Biochemist: How does a nanobody grip a surface that mixes greasy side chains with charged ones, when burying the first pays and burying the second unpaired costs? Our target is a nuclease from Cyanophyceae.

Target sequence: MLLTACQSMVPSQGLTVAVKGIMSGREFEVEGTTAAPDVTERIRLEGIDVPDVRQQPWGEAAKAQLEQQLRNQTVLLETDAEPRDAIGRRLAYVWQNGVLLNEMMVAKGYAIVTPHLPNSKYDQRLLHAQEYARVLGLGVWNPAQPLRVSPAEFRSQRRQERVGRGE

Starting nanobody: QVQLQESGGGLVQPGGSLRLSCAASGLSIEFFIMSWYRQAPGKERELVATTGWLPDSTQYADSVKGRFTISRDNAKNTVSLQMNSLKPEDTAVYYCNLLVEDPLTREHYWGQGTQVTVSS

The predicted pose of the binder on its target:
């Protein structure tokens, strides 16, 4: 008996899952992506990046915002053309009560848009939300507390500092 | 458990003004499309004004452009309709609407309506 993908457990339109823990402003852990009980999976918010939790003040602020939104909640996961990153985290657009959380994080200034082809379904919404946050000076766009380096550059600088200290 | 409650309707003379208000409970309106509809006796319900959460997402029916203004107050969880230069043809029951939409669902929530009567 061949089990094909014609009865997908995670249709592109969405799968409702229970949130179990928050790792950062863009990564959290869920239960319910498979039929097996107690199996958890890491979810990364598609199309955005957030300041590292050590990148003050916005890294902790982004994590706190996502935790406030998701603690003890269920969410709807929606996937695009490429469903997983290189280390196996599920790339998802995340919905709660009709709110696209990827967009909300950008609109409040906790995240920046990082297009990731071929996943582009909500790119226009995300870019619009970013312009909104930029014009209003929200979060990372606050001129009094600017984000001095991108989240990716911050992670790169930190990795280089750890290597240098290895002597 | 989303509930919408309209207020502010009444009787007004032609050329007058009214401000309708819609209070939402059970859901924050911040990231949702909010709309006003109206229904005159014997007619179908028609869209009057709509606003999304982004500033440039506001649209009006041609019959009310320049006279009506939709606005939202996320802190009070309300949406309002300022109606100026009222005409007898604006007489209707006015309904507030909230749209909840995701990849699996599309649901409209409605209030009970508030009567607006424009008569001399």
């Amino acid at each position: 008996m061949l089990l094909t993908a014609c009865q997908s457990m995670v249709p592109s339109q969405g799968l409702t899952v229970a949130v179990k823990g928050i790792m950062s402003g863009r990564e959290f852990e869920v239960e319910g992506t498979t039929a097996a009980p107690d199996v958890t999976e890491r979810i990364r918010l598609e199309g955005i990046d957030v300041p590292d939790v050590r990148q003050q003040p916005w890294g902790e602020a982004a994590k706190a915002q996502l935790e406030q939104q998701l603690r003890n909640q269920t969410v709807l996961l929606e996937t695009d053309a490429e469903p997983r990153d290189a280390i196996g985290r599920r790339l998802a657009y995340v919905w709660q009560n009709g709110v696209l959380l990827n967009e909300m994080m950008v609109a409040k200034g906790y995240a920046i848009v990082t297009p990731h082809l071929p996943n582009s379904k909500y790119d226009q919404r995300l870019l619009h939300a970013q312009e909104y946050a930029r014009v209003l000076g929200l979060g990372v766009w606050n001129p009094a507390q600017p984000l001095r380096v991108s989240p990716a550059e911050f992670r790169s600088q930190r990795r280089q500092e750890r290597v240098g200290r290895g002597e | 458990q989303v509930q919408l409650q309209e207020s502010g309707g009444g009787l007004v003379q032609p050329g007058g003004s009214l401000r309708l208000s819609c209070a939402a409970s059970g859901l924050s309106i911040e990231f949702f499309i909010m709309s006003w509809y109206r229904q005159a006796p014997g007619k179908e319900r028609e869209l009057v004004a709509t606003t999304g959460w982004l500033p440039d997402s506001t649209q009006y029916a041609d019959s009310v452009k320049g006279r009506f203004t939709i606005s939202r107050d996320n802190a009070k969880n309300t949406v309002s309709l300022q109606m100026n230069s009222l005409k007898p043809e604006d007489t209707a029951v006015y309904y507030c609407n909230l749209l909840v939409e995701d990849p699996l669902t599309r649901e409209h929530y409605w209030g009970q309506g508030t009567q607006v009567t424009v008569s001399s």

Structural biologist: The site spans helices, strands and loops, which the binder meets with all three CDRs. Structures and binding effects here are model predictions, so experiments might differ. Numbering runs sequentially along each chain, with no antibody scheme. Each mutant is built on and compared with the best design so far, the template.

Biochemist: Do Phe31Ser and Phe32Pro in the binder's CDR1 reduce its affinity?

Structural biologist: Yes, the predicted affinity falls sharply. In the template, Phe31 lies against the target's Val99, Met104, Ala107 and Lys108, and Phe32 covers its Asn97, Gly98 and Val99 loop. The mutant has no reliable pose. Removing both rings probably strips away too much nonpolar surface.

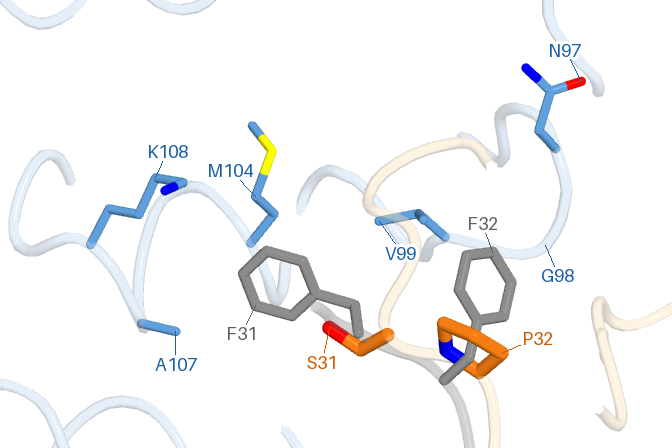
Phe31Ser and Phe32Pro overlaid on the template's pose near target Val99 and Met104, with old side chains gray, new ones orange and target residues blue. These views use one predicted model apiece and draw its polar contacts as dashes; the discussion ignores those that don't recur across predictions.

Biochemist: How does Leu54Ile in CDR2, with Pro103Lys in CDR3, look for binding?

Structural biologist: Poor; predicted binding deteriorates greatly. Leu54 rests on the target's His128 and Tyr132, and Pro103 on its Gln13, Leu76, Glu78 and Trp95. Lysine might seem a partner for Glu78, but no dependable pose emerges. Losing the compact proline or moving the branch at 54 could be responsible.

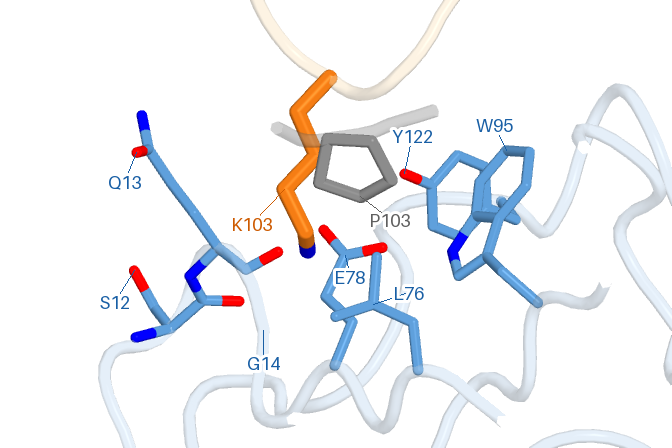
Pro103Lys overlaid on the template's pose, near target Leu76, Glu78 and Trp95.

Biochemist: Should I expect Phe32Arg and Glu101Gly to leave binding intact, or change it?

Structural biologist: Expect a large change for the worse. The model cannot place this mutant confidently. Arginine brings charge where Phe32 covers an uncharged target loop. Glu101 in CDR3 only grazes the target's Trp95 and Gly98, but glycine there could loosen the binder's backbone.

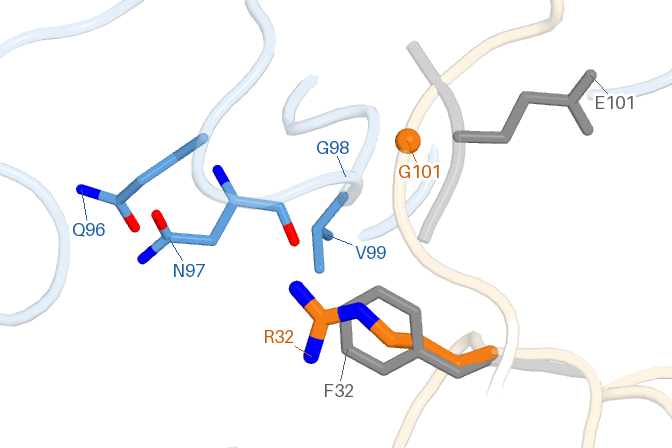
Phe32Arg and Glu101Gly overlaid on the template's pose, beside target Asn97, Gly98 and Val99.

Biochemist: Is the CDR1 mutant with Leu27Pro and Phe31Tyr a gain, a loss or neutral?

Structural biologist: A large predicted loss. Tyr31 hydrogen-bonds to the target's Lys108 and keeps Val99 and Met104, but leaves Ala107. Pro27 gives up leucine's faint touch on target Asn97. Elsewhere, the binder's Glu30 loses its salt bridge to Lys108, and its Trp53 comes off target Tyr132. The new hydrogen bond apparently cannot repay those losses.

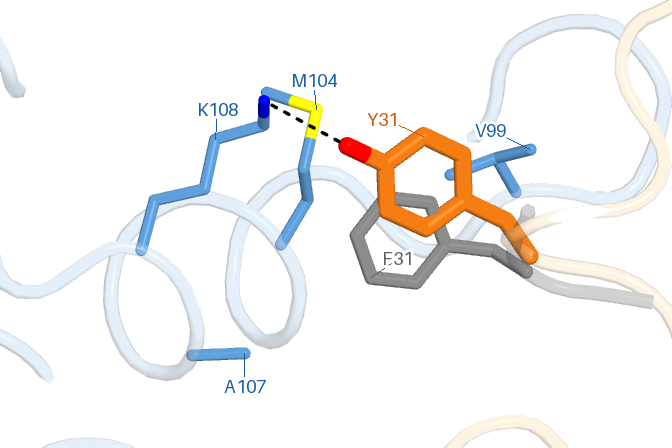
Phe31Tyr among target Val99, Met104, Ala107 and Lys108.

Biochemist: If the template acquires Asp56Ser and Pro103Ile, which way would binding move?

Structural biologist: Far downward, most likely, and no convincing pose remains. Asp56 in CDR2 has no stable contact to lose, so I suspect position 103. Isoleucine is nonpolar enough for the target's Leu76 and Trp95, but lacks the ring that restrains proline's backbone.

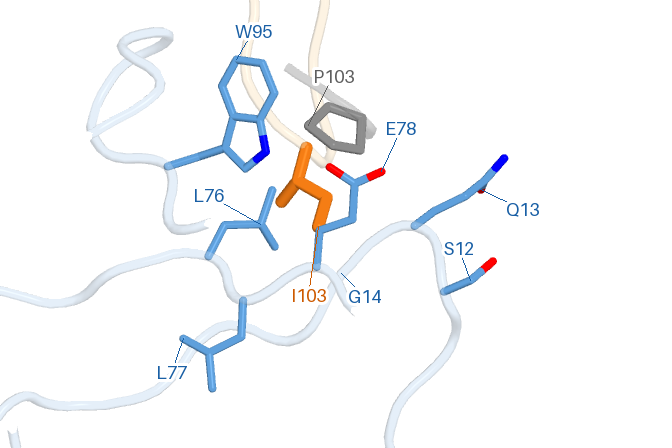
Pro103Ile overlaid on the template's pose, near target Leu76, Glu78 and Trp95.

Biochemist: Do Trp53Tyr in CDR2 and Asp102Asn in CDR3 reduce affinity?

Structural biologist: No, they are predicted to raise it, and this mutant becomes the template. Trp53 sits against the target's Glu103, Ala107, Ala129 and Tyr132. Tyr53 gives up Ala129, keeps the rest and adds a hydrogen bond to Glu103, plausibly satisfying a partly covered carboxylate. Asn102 touches the target's Leu76 and Trp95 as aspartate does, but without bringing charge to those nonpolar groups. Either substitution could carry the gain.

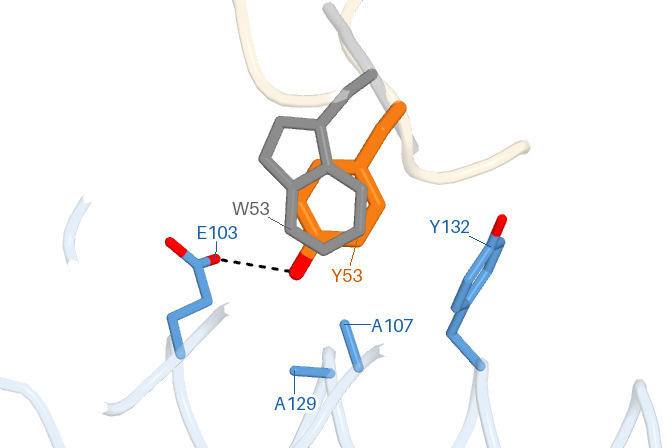
Trp53Tyr with target Glu103, Ala107, Ala129 and Tyr132.

Biochemist: How do Tyr53Leu and, in CDR3, Leu104Pro look?

Structural biologist: Poor, with a steep predicted decline and no trustworthy pose. Leucine at 53 has neither an aromatic ring nor a donor for the target's Glu103. The binder's Leu104 contacts target Gly14 and Leu76 in this template; proline would shorten that reach and put a second rigid residue directly after Pro103.

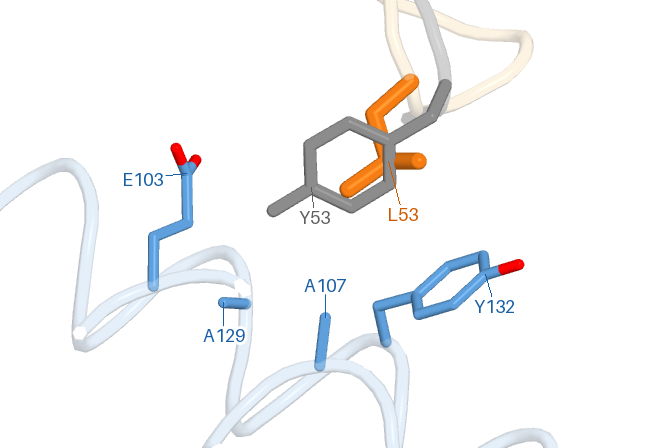
Tyr53Leu overlaid on the template's pose, near target Glu103 and Tyr132.

Biochemist: Would Phe32Gly with Leu54Thr preserve binding or change it?

Structural biologist: Change it, much for the worse, according to the model, which finds no secure placement. Glycine leaves no side chain to cover the target's Asn97 to Val99 loop. Threonine is shorter and more polar than leucine, and probably a poorer partner for the rings of target His128 and Tyr132.

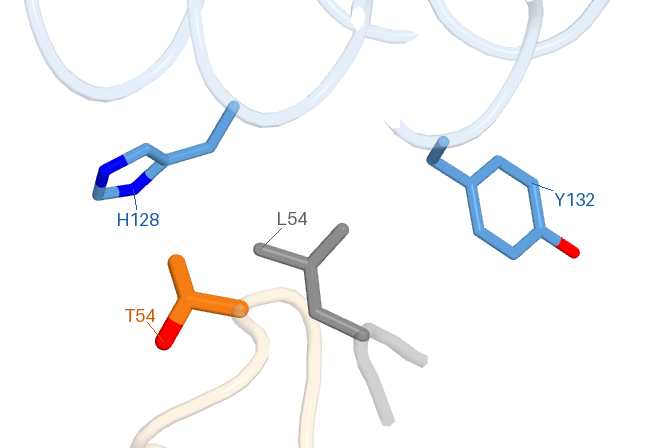
Leu54Thr overlaid on the template's pose, beside target His128 and Tyr132.

Biochemist: How would you label Phe31Leu with Phe32Ser: gain, loss or neutral?

Structural biologist: Loss, and the predicted drop is large. Where Phe31 reaches the target's Met104, Ala107 and Lys108, Leu31 holds only Met104. Ser32 makes no lasting contact with the loop that Phe32 covers. The binder's Leu27 settles against target Asn97, but its Tyr53 loses Ala107. Together, the smaller side chains seem to leave this patch underfilled.

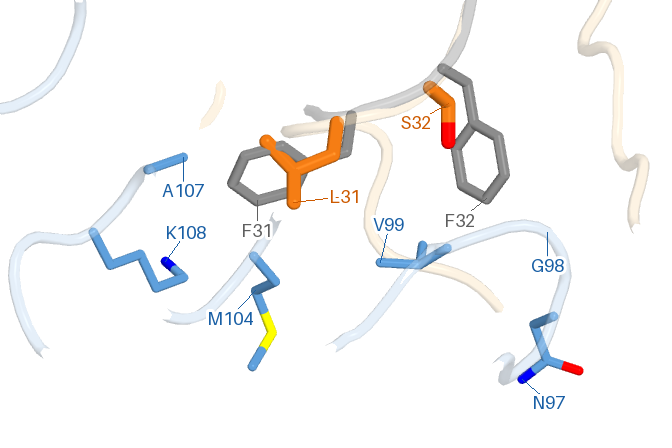
Phe31Leu and Phe32Ser beside target Asn97, Val99, Met104 and Lys108.

Biochemist: Suppose the template takes on Phe31Ile and Pro103Ser. Where does binding go?

Structural biologist: Most likely a long way down. The pose becomes uncertain. Isoleucine lacks the broad face that Phe31 presents to the target's helix, while serine replaces the nonpolar ring against target Leu76 and Trp95 with a small polar group. Either could undermine the fit.

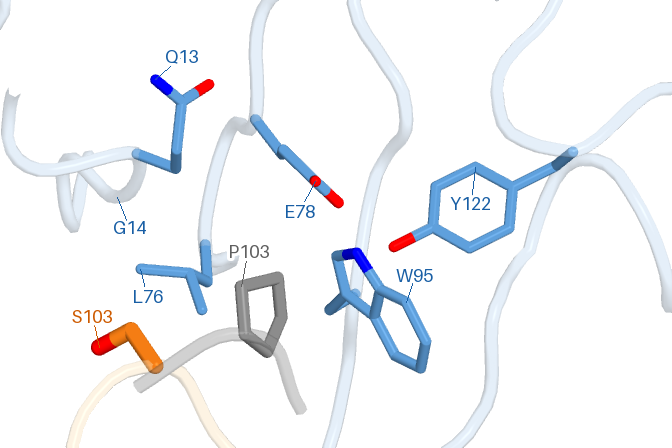
Pro103Ser overlaid on the template's pose, near target Leu76, Glu78 and Trp95.

Biochemist: Does combining Tyr53Phe with Leu104Pro lower affinity?

Structural biologist: Yes, by a wide margin in the prediction, with no well-defined pose. Phenylalanine keeps the ring but cannot hydrogen-bond to the target's Glu103. That doesn't show the hydroxyl is essential: the starting tryptophan docks without that bond, and Leu104Pro may also disturb the contact with target Leu76.

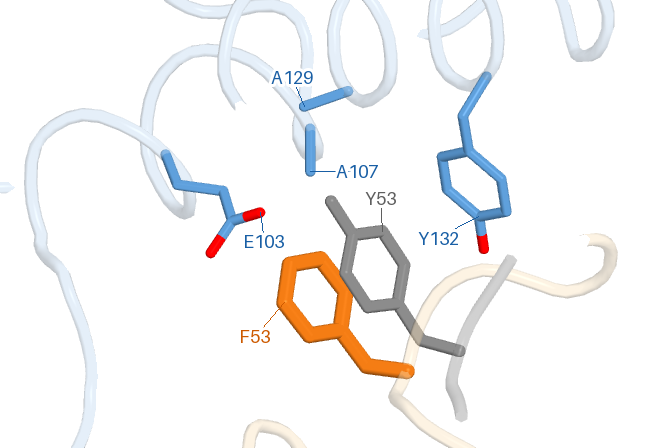
Tyr53Phe with target Glu103, Ala107, Ala129 and Tyr132.

Biochemist: What is the outlook for Leu54Met with Leu104Pro?

Structural biologist: Poor; modelled binding is far weaker, and the placement is unreliable. Methionine is a reasonable stand-in for leucine against the target's His128 and Tyr132, though more flexible. Leu104Pro now recurs in heavy losses with different partners, which makes it the likelier cause, although it never appears alone.

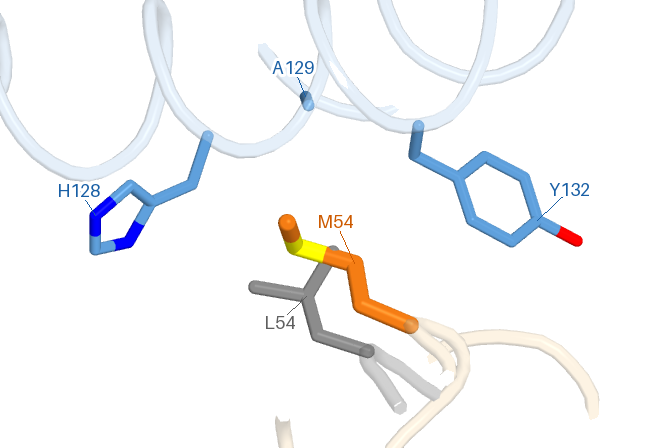
Leu54Met near target His128, Ala129 and Tyr132.

Biochemist: Should binding stay intact with Asn102Phe and Pro103Trp, or change?

Structural biologist: It is expected to worsen greatly. The template's Asn102 and Pro103 both nestle against the target's Leu76 and Trp95. Aromatics might suit such neighbours, yet the model settles on no pose. Adjacent bulky rings may overcrowd the space, and the proline's restraint is gone too.

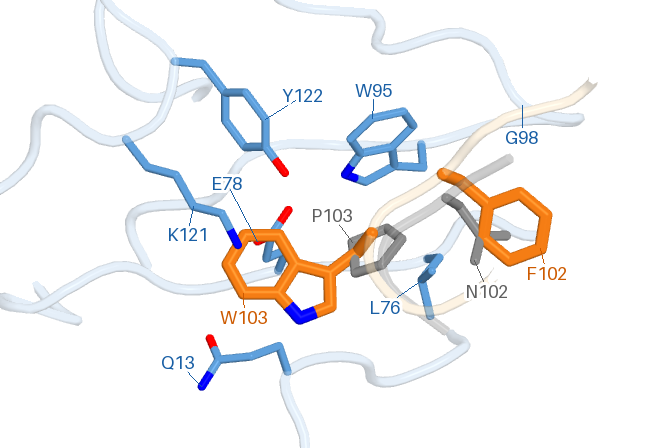
Asn102Phe and Pro103Trp overlaid on the template's pose, near target Leu76, Glu78 and Trp95.

Biochemist: Gain, loss or neutral for Tyr53Asn with Leu54Ile?

Structural biologist: A severe predicted loss, without a credible pose. Asparagine can donate a hydrogen bond, but is probably too short to replace tyrosine across the target's Glu103, Ala107 and Tyr132. Isoleucine branches nearer the backbone than leucine and may fit target His128 and Tyr132 less well.

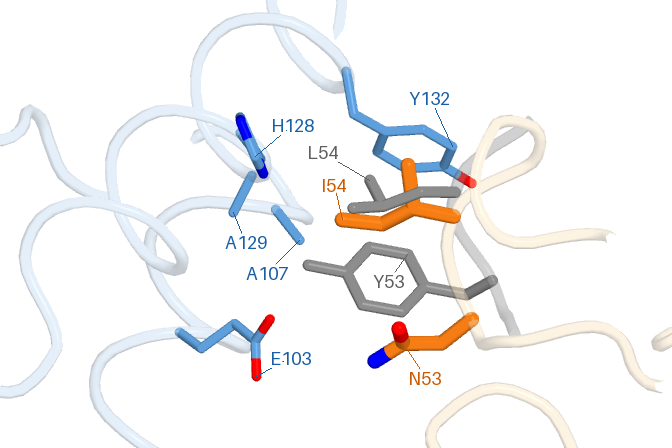
Tyr53Asn and Leu54Ile overlaid on the template's pose, near target Glu103, His128 and Tyr132.

Biochemist: If the template gets Phe32Leu and, in CDR3, Thr105Ser, which direction would binding take?

Structural biologist: Upward, most likely, and by a lot, so both substitutions are kept. Leu32 retains the target's Gly98 and Val99 but releases Asn97, which the binder's Val100 now meets. Phe31 also regains target Val99, a contact the previous template lacks. Leucine may be large enough to cover the loop while letting its neighbours approach. Position 105 has no steady contact before or after, but an indirect contribution from serine remains possible.

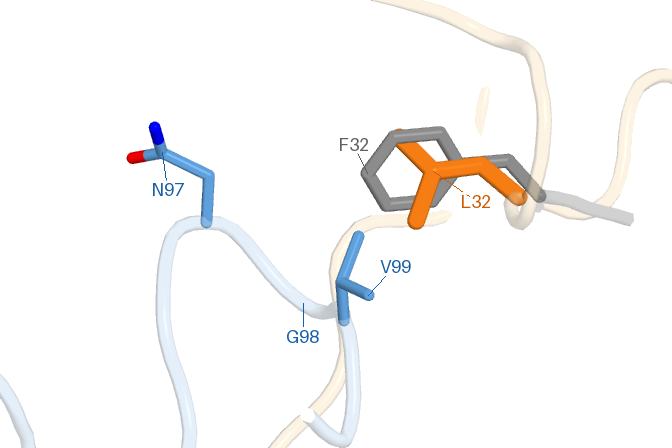
Phe32Leu beside target Asn97, Gly98 and Val99.

Biochemist: Which design comes out best overall?

Structural biologist: That last mutant, carrying Phe32Leu, Trp53Tyr, Asp102Asn and Thr105Ser. Its modelled interface is confident, and its predicted binding is far better than the starting nanobody's.

Final sequence: QVQLQESGGGLVQPGGSLRLSCAASGLSIEFLIMSWYRQAPGKERELVATTGYLPDSTQYADSVKGRFTISRDNAKNTVSLQMNSLKPEDTAVYYCNLLVENPLSREHYWGQGTQVTVSS

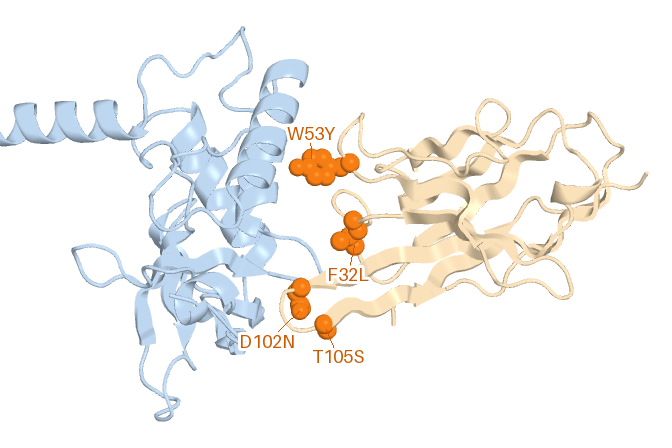
The final complex, with the target pale blue, the binder pale orange and side chains that differ from the start as orange spheres.

Biochemist: So what does this target want from a binder?

Structural biologist: The predictions favor close nonpolar packing with well-placed polar partners. In CDR1, that means Phe31 across the target's Val99, Met104, Ala107 and Lys108, an acidic Glu30 paired with Lys108, and a medium-sized hydrophobe such as leucine at 32 over Gly98 and Val99.

In CDR2, they favor an aromatic at 53, preferably tyrosine bonding to target Glu103, with Leu54 and Pro55 against target Tyr132. In CDR3, Val100 meets target Asn97, while neutral Asn102, compact Pro103 and Leu104 gather on target Leu76, with Asn102 and Pro103 also touching Trp95.

Every substitution comes paired with another, so individual verdicts are inferences. Still, the predictions argue against replacing the binder's Phe31 or Pro103, putting tiny, polar or charged residues at 32, removing the ring at 53, branching near the backbone at 54, crowding 102 and 103 with aromatics, or placing proline at 104.